# Fitting an antibody Fv to a bacterial aminoacyl transferase

A surface that mixes charged, polar and hydrophobic groups poses an awkward problem: a binder must cover the greasy parts while replacing the hydrogen bonds that buried polar groups once made with water. The target here, leucyl/phenylalanyl-tRNA--protein transferase (aat) from Deinococcus radiodurans, presented such a surface. Every structure and binding effect described was computed, not measured.

Target sequence: MLAHMPAARTFLQHPDPLTREIAEGYAGGSFLMDNGDGLRWYGVPGRALVPLTEDAGLHVARRMRRELKHFRPSVDLAFDEVIAGCRGHLPGSPERDGEWISDELVEIYQHLHTTGLAHSFEVWQGDELAGGVLGLALGGAFIAESKFHRLTNGSKAALIHLAEHLDRQGFALLDAQIQNPHLATLGVYEVTDKEYRRLLRRALALDVEL

Starting Fv: VH: QVQLQESGPGLVKPSQTLSLTCSFSGFSLSTSGVGVGWIRQPSGKGLEWLAHIYWDDDKSYNPSLKSRLTISKDTSKNQVSLKITSVTAADTAVYFCARDEYSSFRGWYEFDYWGQGTLVTVSS VL: DIQMTQSTSSLSASVGDRVTITCRASQDISNYLSWYQQKPGKAVKLLIYAASTLQSGVPSRFSGSGSGTDYTLTISSLQQEDFATYFCQQYYSYPYTFGQGTKLEIK

A model of the two together, with the target as the first chain:
């Protein structure tokens, strides 16, 4: 039943059963967590989306726009460090982030990285990793699983640079999953789960690469 | 162990500036996703949120009080401060600081640890 | 501002009772709702966040439910230590706002 998602077909028909199973769950609008009783699939009634451009609603203050020039973006240069940062294993990481990213889930992300589904997006100041985003790229959708920073503004810079990179690459959807007041200041907005699944299906039809 | 402790003057005269300090341990405001907020409770009344400050120096204020509030942090001292200018009897309350935390995956973990509160009385 | 209403200010119950406490938001808050327990002279305790997620260390007799504008806190079998004041709070948008509280008293 994959004929109407041709751009995501690489992962939905992947020979590796785990990659295929994970891709199917995310393509259906769910996400994976381990809250201490094993890996489970979750959904939320309201899904938080990041506008990819200022015309679409991304808000970047002028001071932040100038600071962005001090953060150099990259893709997939420090995948294991980004996971460690998201788990709270690097200085500056939130104390509770590591609880849902179990050792088993780390192994899954590492595996999905080798098959091309999981990615890291990094921002640097000089040689220092200033922040990053861990996520999945599935067709024209990027599903952000977690983010962290080590330096001031690193997390915000990572998200803004990611949005602009995704726009340049022709993506349609940057999914931040759960809304909060900090994300709202960047113009992040919620859609219903029904609307999210509709937008996701269209994004999955796009043939773009991170 | 996460702990927060409020300190303040106890008694403040009307029209003066109220200064409050939250000293905390067991976490740092250098940690991504971490914030500290201030909440107050007048005697026998409900809770009123005042302000937040986050690890990245992002600040938010209750709009009804914004012109009188200033929140700041000293990350190296594990302290957050709140100033309230031009106080009146309406500012008499127990003042709490509390930690919140967010993850890009789970959103905000609301005020998960609170201090015990400090009473501030505004009286001439 | 989003108003949070706890229509019951005081509720009497006995140990072992099932108790529900309700909270209504003035607009849809998409499950960005927390429940707190307050006892005199004690630090406030977070019980539930995201409308239904139990905070670590909170007994399983506590549960949260609801969606949109209507939310409930349930204590399935009331214990002596559960007599306290309970507040809901929305964190959907600033300013964060709290319900007026429901005091749970011994019958």
């Amino acid at each position: 039943m994959l004929a109407h998602m041709p751009a995501a077909r690489t992962f939905l028909q992947h020979p590796d059963p785990l990659t295929r199973e994970i891709a199917e769950g995310y393509a259906g609008g769910s996400f994976l967590m381990d809250n201490g009783d094993g890996l489970r699939w979750y959904g939320v009634p309201g899904r938080a989306l990041v506008p990819l451009t200022e015309d679409a609603g991304l808000h970047v203050a002028r001071r932040m726009r100038r600071e962005l020039k001090h953060f150099r973006p990259s893709v997939d240069l420090a995948f294991d460090e980004v996971i460690a940062g998201c788990r709270g294993h690097l200085p500056g990481s939130p104390e509770r982030d590591g609880e849902w990213i179990s050792d088993e889930l780390v192994e899954i992300y590492q595996h999905l990285h080798t098959t091309g589904l999981a990615h890291s997006f990094e921002v640097w100041q000089g040689d220092e990793l200033a922040g990053g985003v861990l996520g999945l790229a599935l067709g024209g959708a990027f599903i952000a699983e977690s983010k962290f920073h080590r330096l001031t503004n690193g997390s915000k810079a990572a998200l803004i640079h990611l949005a602009e990179h995704l726009d340049r690459q022709g993506f349609a959807l940057l999914d931040a999953q759960i809304q909060n007041p900090h994300l709202a200041t960047l113009g992040v907005y919620e859609v219903t789960d029904k609307e999210y699944r509709r937008l996701l299906r269209r994004a999955l039809a796009l043939d773009v690469e991170l | 162990q996460v702990q927060l402790q409020e300190s303040g003057p106890g008694l403040v005269k009307p029209s003066q500036t109220l200064s409050l300090t939250c000293s905390f341990s067991g976490f740092s405001l250098s940690t991504s996703g971490v914030g500290v907020g201030w909440i107050r409770q007048p005697s026998g009344k409900g809770l009123e949120w005042l302000a937040h400050i986050y690890w990245d120096d992002d600040k938010s204020y209750n709009p009804s009080l914004k012109s009188r509030l200033t929140i700041s942090k000293d990350t190296s001292k594990n302290q957050v401060s709140l100033k309230i200018t031009s106080v009146t009897a309406a500012d008499t309350a127990v003042y709490f600081c509390a930690r919140d935390e967010y993850s890009s995956f789970r959103g905000w973990y609301e005020f998960d640890y609170w201090g015990q509160g400090t009473l501030v009385t505004v009286s001439s | 501002d989003i108003q949070m209403t706890q229509s019951t200010s005081s509720l009497s119950a006995s140990v072992g009772d099932r108790v529900t406490i309700t909270c209504r938001a003035s607009q849809d808050i998409s499950n960005y709702l927390s429940w707190y327990q307050q006892k005199p002279g004690k630090a406030v305790k977070l019980l539930i966040y995201a409308a239904s997620t139990l905070q670590s260390g909170v007994p399983s007799r506590f549960s949260g439910s609801g969606s949109g504008t209507d939310y409930t806190l349930t204590i399935s079998s009331l214990q002596q230590e559960d007599f306290a004041t309970y507040f809901c709070q929305q964190y959907y948008s600033y300013p964060y706002t709290f319900g007026q509280g429901t005091k749970l008293e011994i019958k």

Numbering is sequential along each chain. Binder residues are marked heavy or light; all others belong to the target.

## 1. Heavy S32->E / light Y96->W

The starting Fv could not be placed reliably on the target, so neither original residue had assignable contacts. The variant scored just as poorly. It also lacked a dependable placement and was dropped.

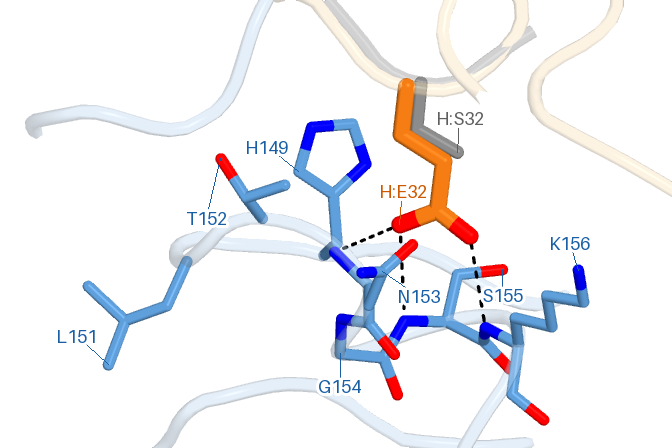
Heavy S32->E near target H149 and N153 to K156, old binder overlaid on the new pose, with the old side chain gray, the new orange and target residues blue. Each close-up shows one of several predicted models, with close polar atoms joined by dashes; the text goes by what most predictions agree on, which may be fewer bonds.

## 2. Light S93->K / light Y94->W

These CDR-L3 neighbours likewise had no known partners. Predicted binding was no better. The docking stayed uncertain, and the starting Fv remained the working design.

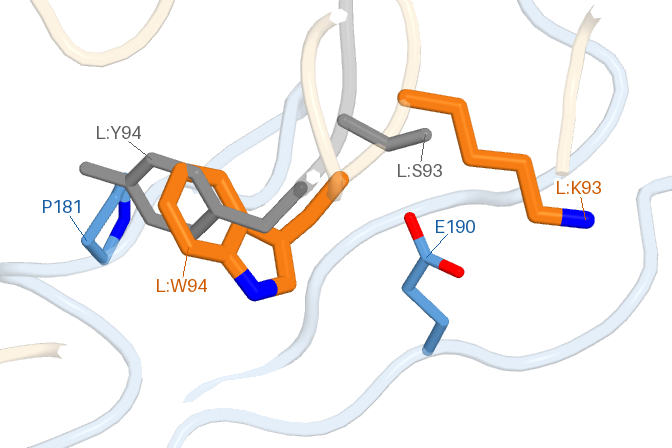
Light S93->K / light Y94->W near target P181 and E190, old binder overlaid.

## 3. Heavy S32->E / heavy S104->D

Two serines without defined contacts, in CDR-H1 and CDR-H3, became acids. The pair scored above the start and was carried forward.

A definite complex emerged. Heavy E32 hydrogen-bonded to H149, S155 and the backbone from N153 to K156, where the start of a helix should welcome a carboxylate. Heavy D104 formed a salt bridge with R96 and hydrogen bonds to W100, S146 and the K147 backbone. Step 1 suggested that heavy E32 was insufficient, though neither acid was tested alone.

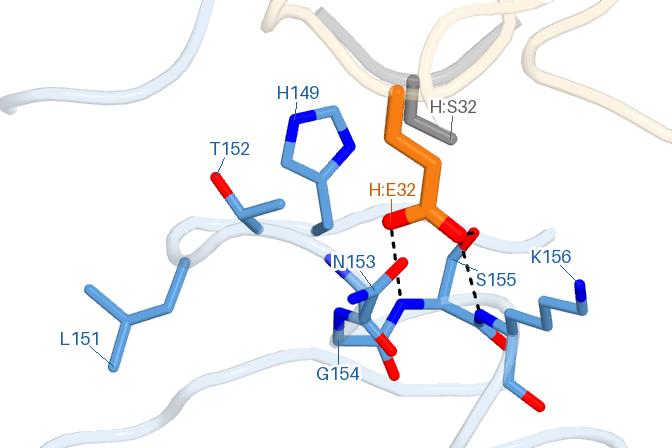
Heavy S32->E beside target H149 and N153 to K156, old binder overlaid.

## 4. Heavy E32->N / heavy D104->F / light S30->L

The acids held the polar networks just described, while light S30 grazed P45. Predicted binding was weaker, and the variant was discarded. It had no reliable placement, plausibly because an amide and a phenyl ring could not substitute for the carboxylates.

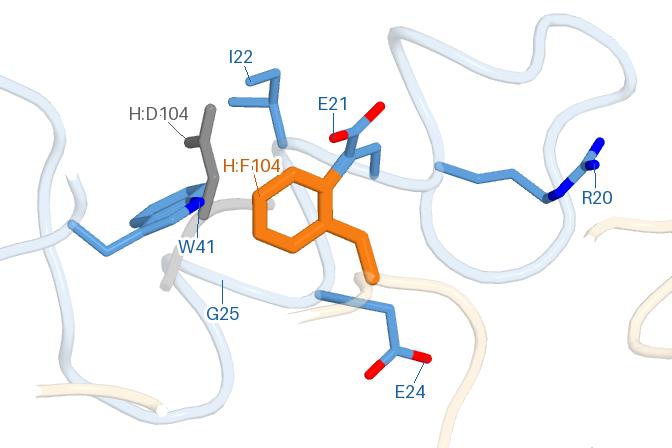
Heavy D104->F near target R20, E21, E24 and W41, old binder overlaid.

## 5. Heavy H52->Y / heavy E101->L / heavy Y102->E / light D28->G / light Y96->W

Heavy Y102 had rested against N180 and H182, and light Y96 against P181; the others had no persistent contacts. The set was predicted to be beneficial and was kept.

Heavy E102 paired with K147, and light W96 covered N180 and P181, although heavy D104 lost its backbone hydrogen bond. The other substitutions still made no lasting contact. The new salt bridge offered a plausible but unisolated explanation.

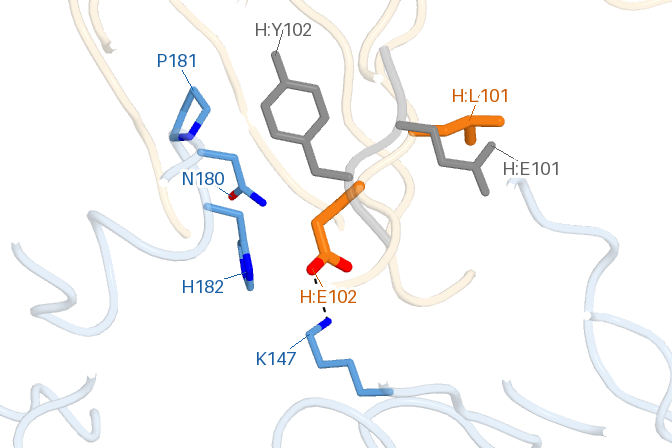
Heavy Y102->E / heavy E101->L with target K147 and N180 to H182.

## 6. Heavy E102->Y / heavy F105->I / heavy R106->G

Heavy E102 had bridged to K147, and heavy F105 sat in a pocket including A144, L159, A176 and L183. Heavy R106 lay against F31, M33 and W100, paired with E145, and hydrogen-bonded to Q177 and the L32 backbone. The variant scored far below the working design and was dropped.

No credible complex remained. Shrinking the pocket residue while removing both salt bridges probably dismantled the core, but the blame could not be divided.

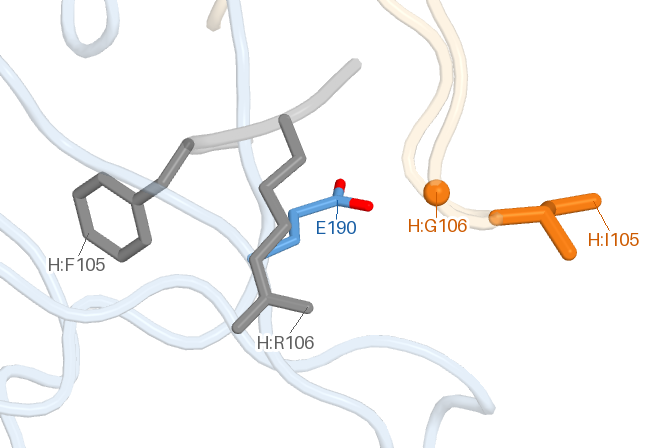
Heavy F105->I / heavy R106->G with target E190, old binder overlaid.

## 7. Heavy S103->Y / light A50->K / light T53->K / light S93->K

Heavy S103 had used its backbone to hydrogen-bond to K147, light S93 brushed E190, and the other two had no stable partners. Predicted binding was slightly stronger, and all four were retained.

Heavy Y103 leaned on R96, light K50 and light K53 reached N35, and light K93 formed a salt bridge with E190. The cost of desolvating lysines may have limited the gain.

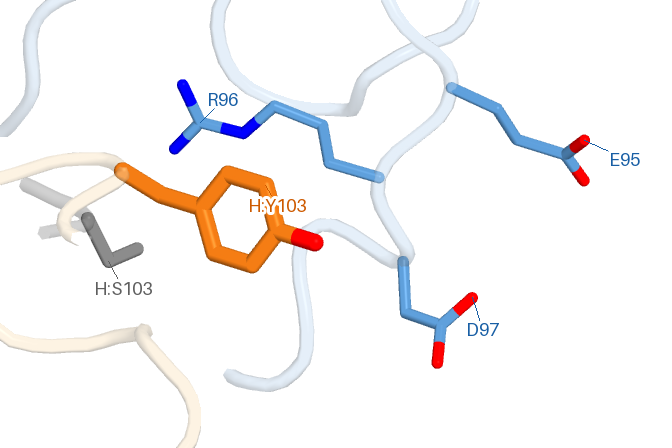
Heavy S103->Y beside target E95, R96 and D97.

## 8. Heavy W108->Y / light K53->T / light K93->N

These residues had engaged N180, N35 and E190, respectively. Replacing them was predicted to be roughly neutral, so the working design stood. The first two contacts disappeared and light N93 only skimmed E190, suggesting that these interactions together contributed little.

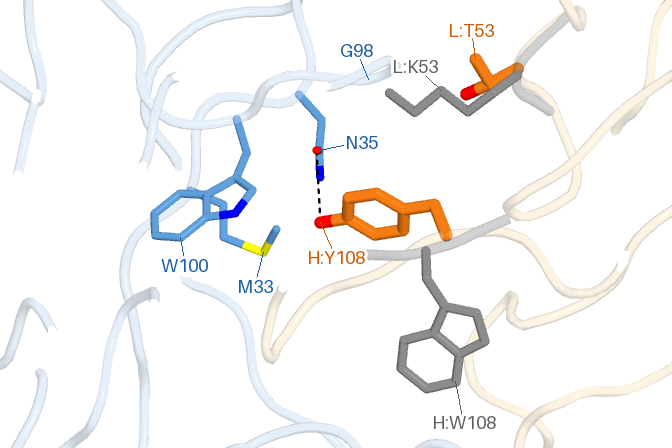
Heavy W108->Y / light K53->T near target M33, N35, G98 and W100, old binder overlaid.

## 9. Heavy D104->E / light K53->H

Heavy D104 had contacted R96, W100, S146 and K147, while light K53 touched N35. The pair scored above the working design and replaced it.

Heavy E104 preserved the R96 salt bridge and the hydrogen bonds to W100 and S146, and light H53 bonded to the N35 backbone. Heavy Y103 shifted onto P94, so the longer acid may have let the loop settle differently.

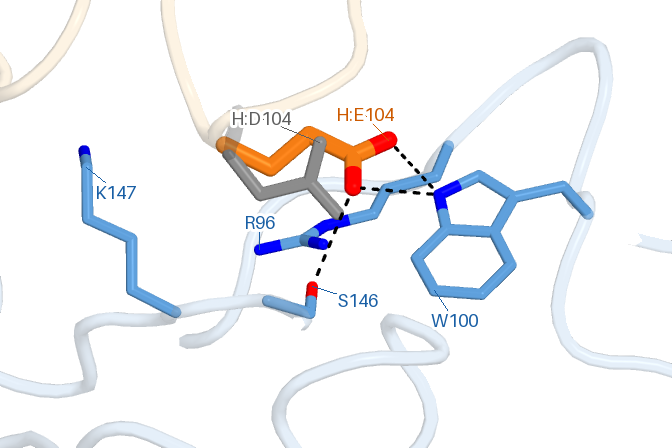
Heavy D104->E among target R96, W100, S146 and K147.

## 10. Heavy Y103->V / light Y92->F

Heavy Y103 had lain against P94 and H149; light Y92 covered V44 and P45 and hydrogen-bonded to the G43 backbone. Predicted binding hardly moved, and neither substitution was kept.

Heavy V103 still reached P94, and light F92 retained the packing without the hydrogen bond. Neither tyrosine seemed essential, though contacts gained elsewhere may have compensated.

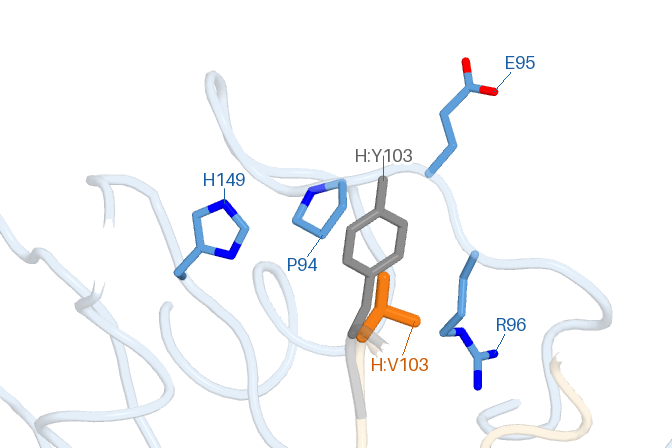
Heavy Y103->V near target P94, R96 and H149.

## 11. Heavy E104->D

This lone reversion shortened the acid that engaged R96, W100 and S146. It was predicted to be deleterious, so glutamate stayed.

Heavy D104 kept those partners and added the K147 backbone. Elsewhere, heavy W55 lost K156, and heavy E102 exchanged N180 for a salt bridge with K147. Glutamate was favored in this background, but the contacts did not clearly explain why.

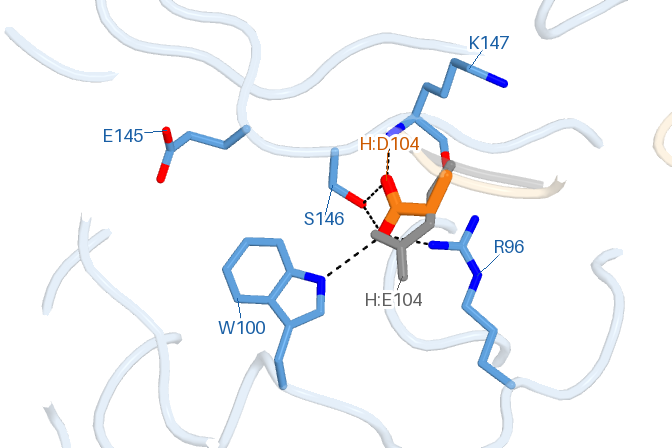
Heavy E104->D among target R96, W100, S146 and K147.

## 12. Heavy D58->E / heavy D100->Y

Heavy D58 in CDR-H2 had paired with K156 and hydrogen-bonded to T185, whereas heavy D100 scarcely reached P181. Predicted binding was stronger, and both substitutions went forward.

Heavy E58 kept the salt bridge and gained a hydrogen bond to H59. Heavy Y100 only grazed N180 and P181, and heavy E104 lost its salt bridge. Either the added reach or the removal of a poorly paired charge could have helped.

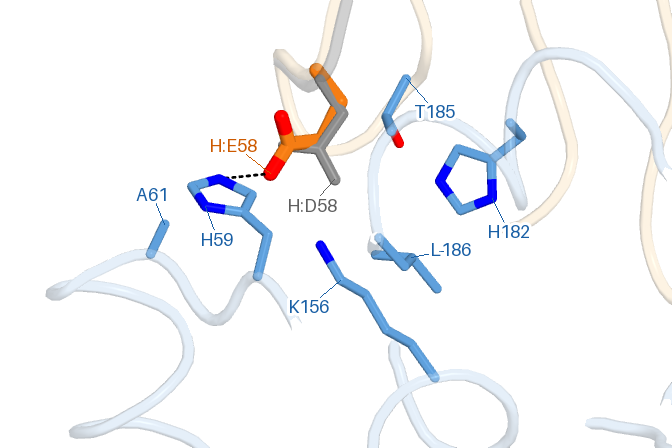
Heavy D58->E near target H59, K156 and T185.

## 13. Heavy W55->H / heavy E104->W / light Y32->W

Heavy W55 had contacted N153 and H182, heavy E104 hydrogen-bonded to W100 and S146, and light Y32 rested on I178. Predicted binding was far weaker, and the set was rejected.

The Fv no longer docked convincingly. As in step 4, an aromatic residue at heavy 104 may have suited that polar site badly, though other substitutions accompanied it both times.

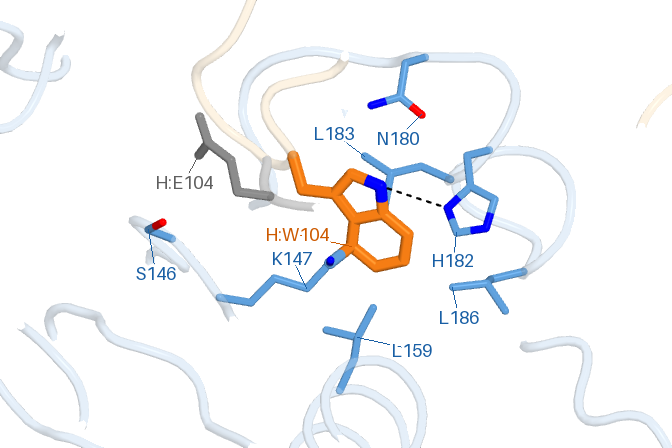
Heavy E104->W near target S146, K147, L159 and L183.

## 14. Heavy E104->D / light H53->K

Besides making its hydrogen bonds, heavy E104 had lain against R96 and K147; light H53 was marginally in contact with N35. The variant scored about level with the working design and was not adopted.

Heavy D104 restored the R96 salt bridge and light K53 paired with E99, but heavy E58 lost its bridge to K156. The gains and losses may have cancelled.

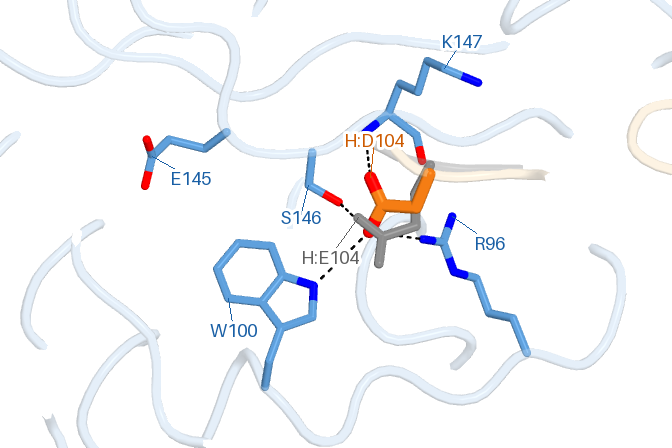
Heavy E104->D with target R96, W100 and E145 to K147.

## 15. Heavy W108->Y / light Y94->W

Heavy W108 had by now settled against N35 and G98, and light Y94 against Q179 and P181. The pair was predicted to be about neutral and was set aside.

Heavy Y108 ran along D97 to W100, while light W94 touched only P181. Together with step 8, this suggested that heavy 108 tolerated either aromatic residue.

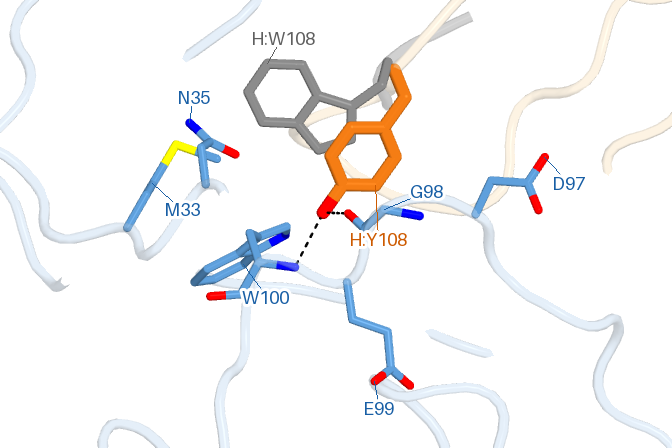
Heavy W108->Y beside target N35 and D97 to W100.

## 16. Heavy E104->D / light Y94->W / light W96->Y

Heavy E104 had bonded to W100 and S146, while the two light-chain rings shared P181 and reached Q179 and N180. This combination scored above the working design and was kept.

Heavy D104 regained the R96 salt bridge and the K147 backbone bond, both new rings met P181, and light K93 paired again with E190. Since neither heavy D104 nor light W94 had brought a gain in steps 14 and 15, the benefit probably depended on light Y96 or on the combination.

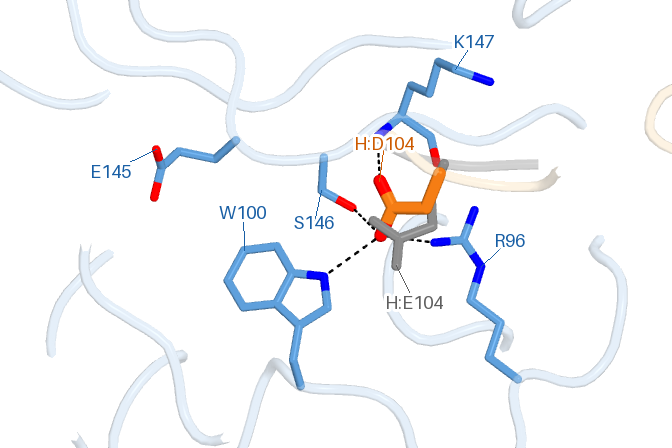
Heavy E104->D amid target R96, W100, S146 and K147.

## What the predictions favor

The best design came from step 16. It scored far above the start, with a confidently modelled interface.

Final Fv: VH: QVQLQESGPGLVKPSQTLSLTCSFSGFSLSTEGVGVGWIRQPSGKGLEWLAYIYWDDEKSYNPSLKSRLTISKDTSKNQVSLKITSVTAADTAVYFCARYLEYDFRGWYEFDYWGQGTLVTVSS VL: DIQMTQSTSSLSASVGDRVTITCRASQGISNYLSWYQQKPGKAVKLLIYKASHLQSGVPSRFSGSGSGTDYTLTISSLQQEDFATYFCQQYYKWPYTFGQGTKLEIK

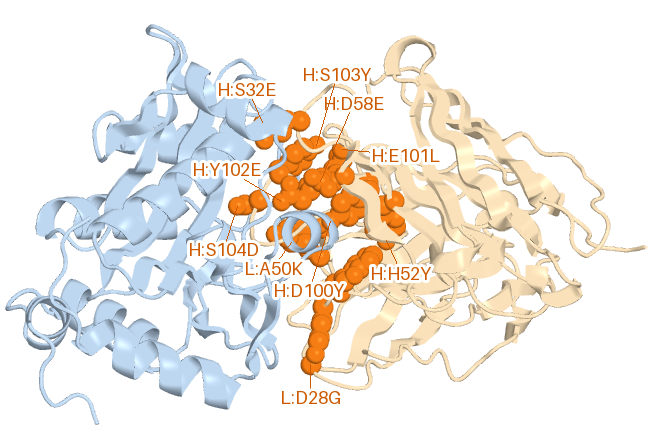
The final complex, target pale blue and binder pale orange, with side chains that differ from the start as orange spheres.

The predictions favored a CDR-H3 core with an acid at heavy 104 facing R96, W100 and S146, phenylalanine at heavy 105 in the hydrophobic pocket, and arginine at heavy 106 against E145. The preferred length of that acid depended on the surrounding sequence. Further carboxylates suited heavy 32 at the N153 to K156 backbone, heavy 102 at K147, heavy 56 at K156 and heavy 58 near H59. Aromatic residues at heavy 52, 54, 55 and 100 and light 94 and 96 enclosed P181 and H182.

Heavy 103, heavy 108 and light 53, 92 and 93 appeared more forgiving, and extra contacts did not reliably mean stronger predicted binding. The changes to avoid, all judged from combined substitutions, were neutralizing the acids at heavy 32 and 104, putting a ring at heavy 104, and trimming heavy F105 and heavy R106.